Biochemist: The target is a HEAT repeat domain-containing protein from Pirellulaceae.

Target sequence: MPSLKENCLEPSQIIQDLSAAEASKRLAAAEACAKQPELAKMAVIPLCRVASDPDEQVVEWASAALEEMGPPSSDELDALVGMFSAEEATAYWAVTLVGRLKPRDVAVSKRLAELIVAAPTPDEVRNRAIWAIDQIGSSGPEVQQALEQAAQSQNPRTSRLATKALSKG

Starting minibinder: QSESSRSEMRRSLYESYFQLLRAEREAAASGSSSATSSSLREARREVFKQIRQLRARFEDGETPFDFASLLARQ

Predicted structure:
Amino acid sequence: MPSLKENCLEPSQIIQDLSAAEASKRLAAAEACAKQPELAKMAVIPLCRVASDPDEQVVEWASAALEEMGPPSSDELDALVGMFSAEEATAYWAVTLVGRLKPRDVAVSKRLAELIVAAPTPDEVRNRAIWAIDQIGSSGPEVQQALEQAAQSQNPRTSRLATKALSKG
Amino acid sequence: QSESSRSEMRRSLYESYFQLLRAEREAAASGSSSATSSSLREARREVFKQIRQLRARFEDGETPFDFASLLARQ
């Protein structure tokens, strides 16, 4: 019987290969996830990690996979929130996936507000957290305060996004 | 209309990206010069930079996109 190429890409093998020391294995796994959104949904956490991979093609394929896959499972929420302080690209995608998930947990909205106000937060992550707040439909004093601070940002895009979010609320 | 326009722009950039990636892989496999491979890599990197810039400019640039169909037609 000929070997079935699709069977060589088992979800557990993809998850393992995304963490492999060999860039060629990480690359093949990221490419498979970009081609198969259902596979990407099973590998969310390692995909977010390789969004900051040292190999530029791994980053490019992981970005494509994360862009295509849609919302994650709610079971992954805590792990994604734990990545908000990771490297910029990983944090960006973790925030993006939380925004797509639209959790109703007030603690998540407070964590996003903390991310927005924290000085070390890269601007791209801060701007994406503002987007996520808007997608979730979050409100409350911590969110309001974070958006008011961001509206005074020296980064013009940050101030515009925050001002727009405030006008909706 | 604006969602459709953003989807088409994103599709066009990703089509260009994968065409350049394929050309780069084919050049490597055929033993093409280092200059040819480097030129294709630089072009690919520039297209990816444009994809990142598009993403950064649009708040709602998360419109679903069918990469499987796109890659199958390359």

Structural biologist: All the structures and outcomes here are computed predictions, not measurements.

Biochemist: What happens to affinity when R55Q/E62D is introduced into the binder?

Structural biologist: Predicted affinity holds steady, so the starting design remains the parent. In helix 2, R55 forms a salt bridge with target E67 and rests against target Y92 and W93; glutamine hydrogen-bonds to E67 but leaves the rings. In the loop, D62 keeps glutamate's contacts with target R100 and W131 but loses R128.

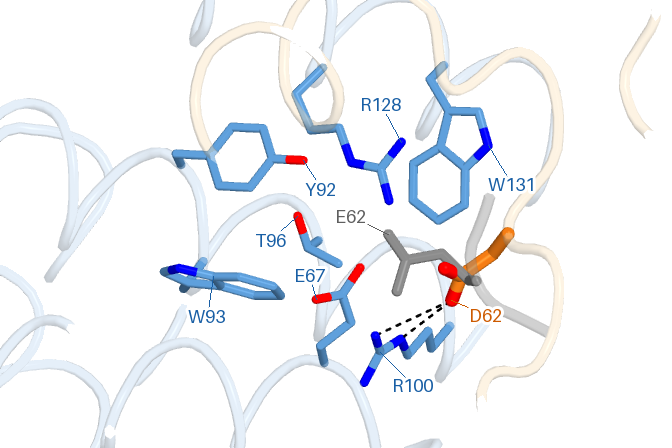
E62D near target R100, R128 and W131, with the old side chain gray, the new one orange and target residues blue. Dashes in these pictures mark polar contacts in a single prediction; the text goes by what most predictions agree on, which may be fewer bonds.

Biochemist: If R45K were the only difference, would binding stay the same?

Structural biologist: Yes, in the prediction, and the parent stays. Like arginine, lysine at this helix 2 position lies against target E56 and pairs with its charge.

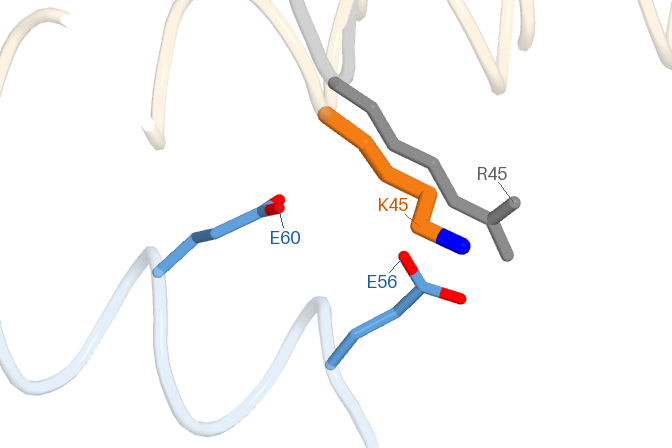
R45K with target E56 and E60.

Biochemist: Weaker or stronger with Y17W/A56T?

Structural biologist: Predicted to be much stronger, and this becomes the parent. In helix 1, W17 keeps tyrosine's hydrogen bond and packing with target E60, and its larger ring also reaches target W61. In helix 2, T56 packs against target R157, where alanine made a backbone hydrogen bond. Added packing may explain the gain, though neither change is isolated. Meanwhile, binder E62 loses its salt bridges.

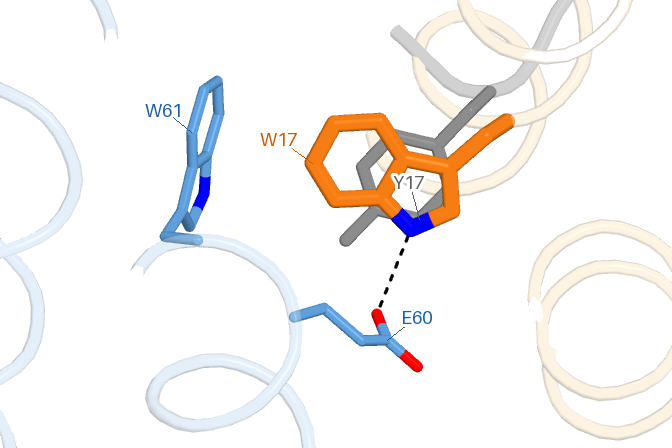
Y17W with target E60 and W61.

Biochemist: Does Y14R/F65P make a better or a worse binder?

Structural biologist: A worse one, by prediction, so we keep the parent. Y14, in helix 1, covers target A64 and hydrogen-bonds to target E67; arginine trades these for a salt bridge with target E68. Proline gives up the loop's F65 packing against that same glutamate. Losing either ring could be responsible.

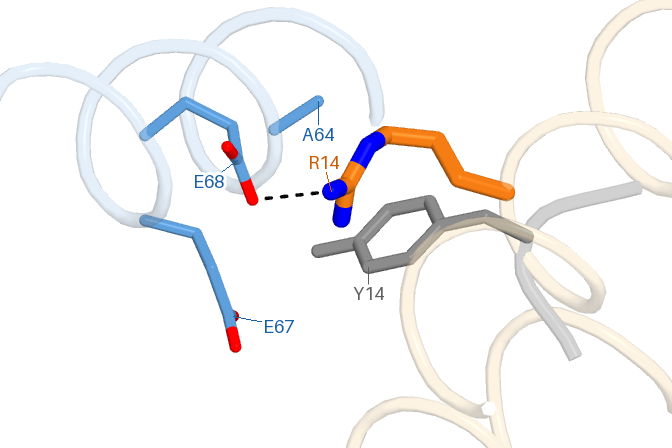
Y14R with target A64, E67 and E68.

Biochemist: How does affinity respond to R25M/R44V?

Structural biologist: Predicted affinity falls sharply, with no reliable binding pose. In the parent, helix 1's R25 only grazes the target around E31, while helix 2's R44 forms salt bridges with target E56 and E60. Valine cannot serve that acidic patch, which makes it the likelier culprit.

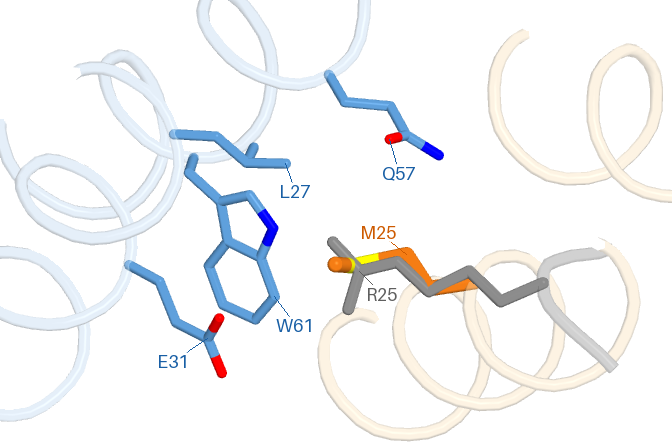
R25M with target L27, E31, Q57 and W61.

Biochemist: Would binding be unchanged with R44F/F67H?

Structural biologist: No, it is expected to drop steeply, and the binder cannot be placed with confidence. R44's charge is removed again, while helix 3's F67, lightly touching target A34, K35 and E68, becomes more polar. This fits a need for R44 without proving it.

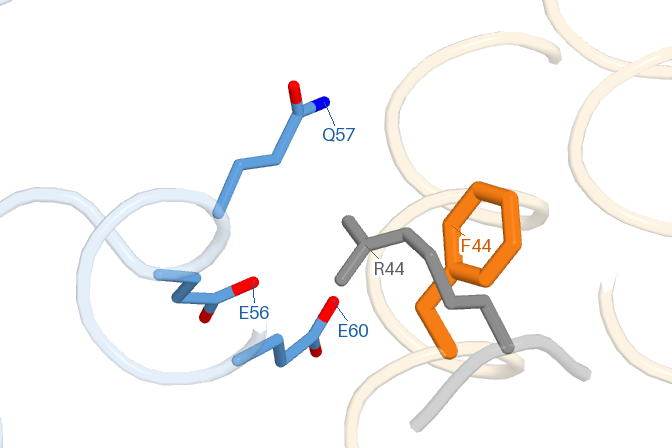
R44F laid onto the parent's pose, with target E56, Q57 and E60.

Biochemist: Is the binder weaker or stronger with F18A/D66Y?

Structural biologist: Far weaker in the model, with no dependable pose. Alanine removes the helix 1 ring that packs against target W61. Tyrosine adds bulk at loop residue D66, whose backbone hydrogen-bonds to target E68. Either could do the damage.

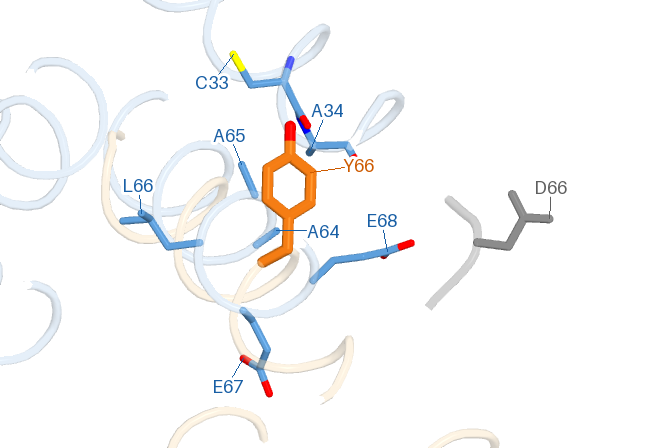
D66Y laid onto the parent's pose, with target A64, E67 and E68.

Biochemist: Better or worse with F65Y alone?

Structural biologist: Much worse, as predicted, and the placement is uncertain. F65 lies against target E68, and tyrosine adds only a hydroxyl. That polar group may be poorly accommodated, but the contacts don't explain so large an effect.

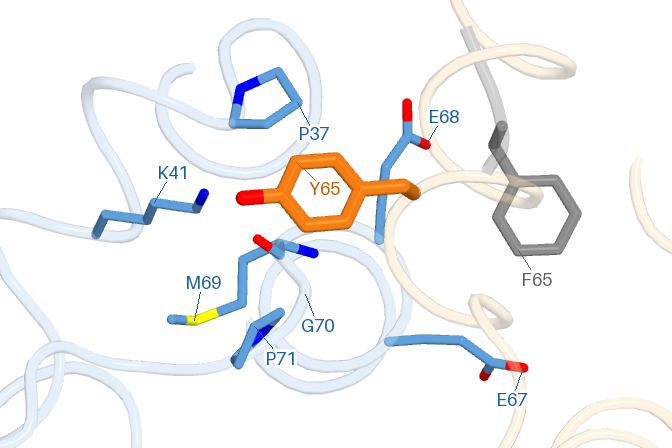
F65Y laid onto the parent's pose, with target P37, E67 and E68.

Biochemist: What does Y14R/D66N do to affinity?

Structural biologist: Computed affinity falls a long way, leaving no convincing pose. Asparagine could in principle keep D66's backbone bond to target E68, so I suspect the loss of Y14's ring over target A64 and E67, although the changes aren't separated.

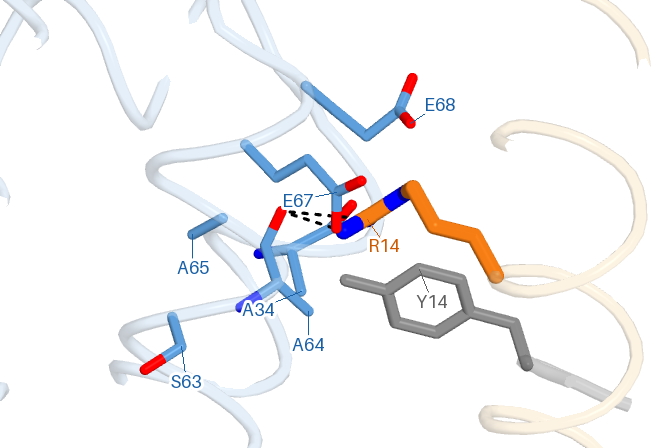
Y14R with target A64, E67 and E68.

Biochemist: If R45K/E62D were the only difference from the parent, would binding stay the same?

Structural biologist: No, it is predicted to increase, and this is the new parent. Binder E62 had no steady contact, whereas D62 forms salt bridges with target R100 and R128 and packs against target W131. K45 keeps the bridge to target E56 and adds packing. Each change appeared earlier without benefit, so their value may depend on the surrounding sequence.

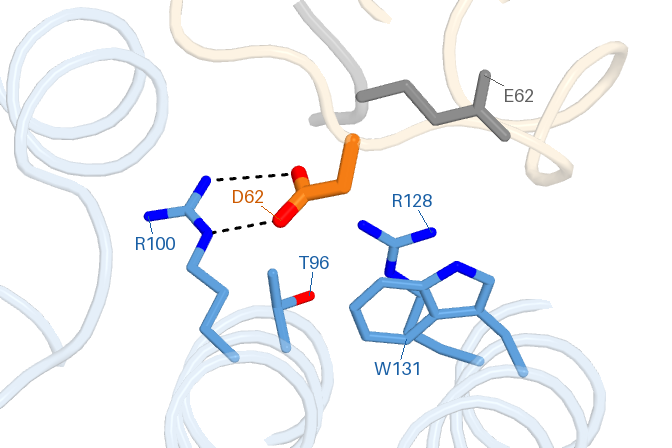
E62D with target R100, R128 and W131, the old binder laid onto the new pose.

Biochemist: Weaker or stronger with E3P?

Structural biologist: Neither, in the prediction, and the parent stands. Neither residue makes steady target contact from the start of helix 1, where proline is generally easy to accommodate.

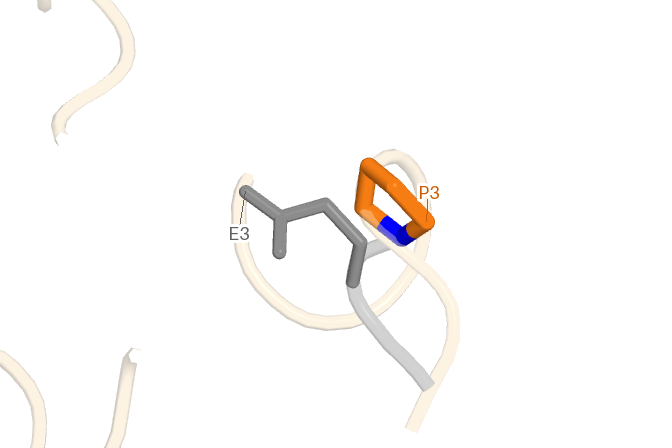
E3P, with no target residue close enough to draw.

Biochemist: Does E59A give a better or a worse binder?

Structural biologist: A better one, as modelled, and it becomes the parent. The loop's E59 had a salt bridge to target R157 and a backbone hydrogen bond to target W131; alanine's backbone bonds to target R128 instead. Binder D60 gains a salt bridge with target K164, binder F48 reaches target V59, and binder Y14 moves its hydrogen bond from target E67 to S63. The smaller side chain may let the loop settle more favorably.

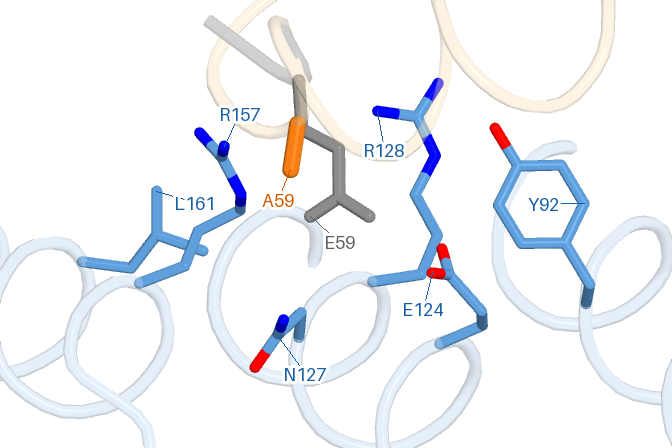
E59A with target R128, R157 and L161.

Biochemist: What happens to affinity with Y14R/S30A?

Structural biologist: Predicted affinity plunges, and no pose is trustworthy. Helix 1's S30 has no steady target contact, whereas Y14 fits against target S63, A64 and E67. Every variant carrying Y14R has fared worse, suggesting that this spot prefers the ring even with acidic residues nearby.

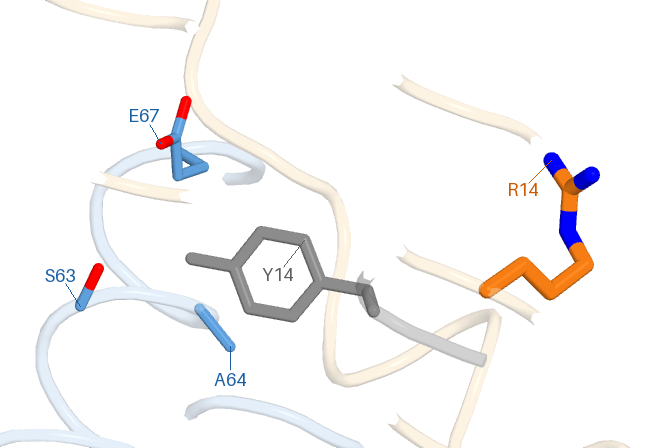
Y14R laid onto the parent's pose, with target S63, A64 and E67.

Biochemist: Would binding hold with R41S as the only difference?

Structural biologist: No, the model has it decreasing greatly. R41, in helix 2, forms a salt bridge with target E56, while the short, neutral serine makes no steady contact. Binder R44 loses its own bridge to that glutamate too, so R41 may help anchor this end of the interface.

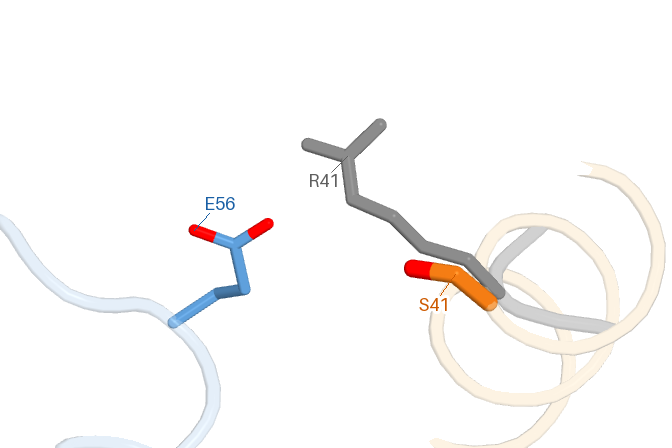
R41S with target E56.

Biochemist: Weaker or stronger with R55Q/D60E?

Structural biologist: Much weaker, by prediction. Q55 still touches target S63, E67, Y92 and W93, but without arginine's salt bridge. Binder E60 leaves target K164 for R100, R128 and W131, while binder D62 loses its packing on target R100 and binder G61 its backbone bond to target R128. R55Q was tolerated in an earlier pairing, so I suspect the rearranged loop.

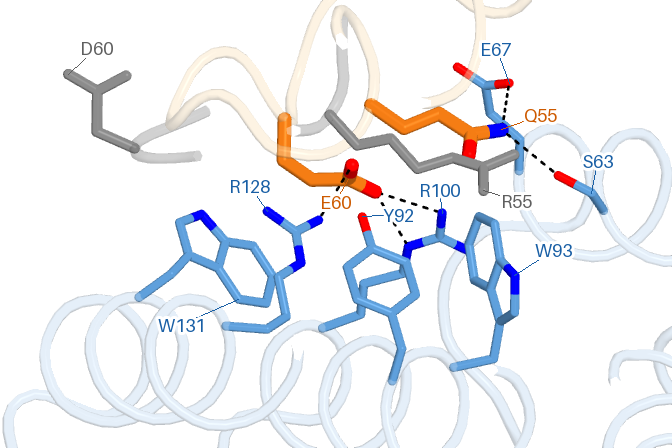
R55Q/D60E with target E67, Y92, W93, R100, R128 and W131.

Biochemist: Is the binder better or worse with R57G?

Structural biologist: Predicted to be worse. Both residues only brush target R157, so direct contacts explain little. Glycine may loosen the end of helix 2; binder Y14 and R55 both lose their hydrogen bonds to target S63.

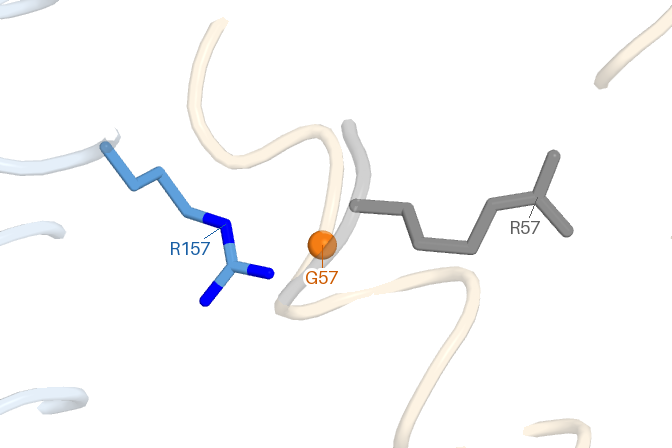
R57G with target R157.

Biochemist: And what happens to affinity with D60E alone?

Structural biologist: Computed affinity falls sharply. Aspartate's salt bridge with target K164 gives way to glancing contact with K164 and W131, and binder T56 loses a hydrogen bond to target E124. Both D60E variants lose the K164 pairing, suggesting that side-chain length matters here as well as charge.

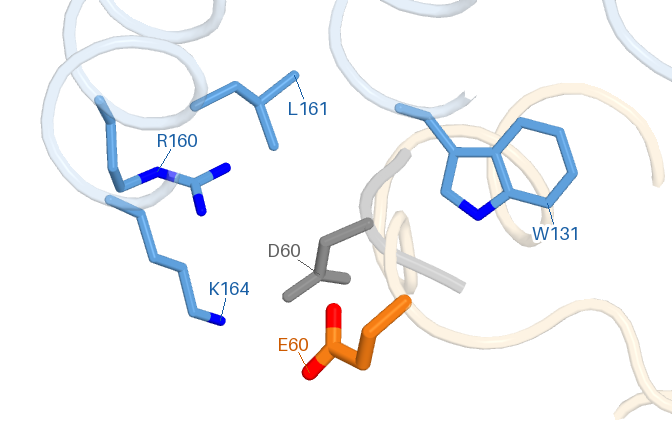
D60E with target W131, L161 and K164.

Biochemist: Which design comes out best overall?

Structural biologist: The one carrying Y17W/R45K/A56T/E59A/E62D. It has a confidently modelled interface and is predicted to bind far better than the start.

Final sequence: QSESSRSEMRRSLYESWFQLLRAEREAAASGSSSATSSSLREARKEVFKQIRQLRTRFADGDTPFDFASLLARQ

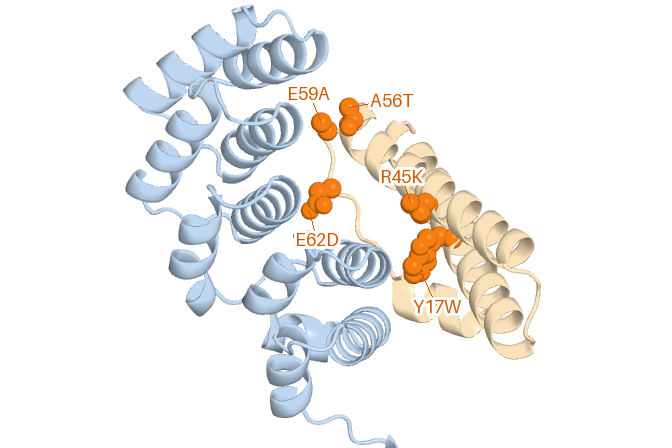
The final complex, with the target pale blue, the binder pale orange and side chains that differ from the start as orange spheres.

Biochemist: So what does this target want from a binder?

Structural biologist: The predictions favor aromatic and hydrophobic side chains along the target stretch from V59 to E68, supplied by binder Y14, W17, F18, L21, F48, F65 and F67. They also favor positive charges facing the target's glutamates: binder R41, R44 and K45 at target E56, with R44 also reaching E60, and binder R10 and R55 at target E67. In the loop, they favor a small alanine at 59 and short acids, D60 and D62, facing target K164, R100 and R128, with T56 packing just before it.

They disfavor serine at binder position 41, glycine at 57, glutamate at 60 and tyrosine at 65. Replacing Y14, F18 or R44 also looks risky, though that evidence comes only from paired changes.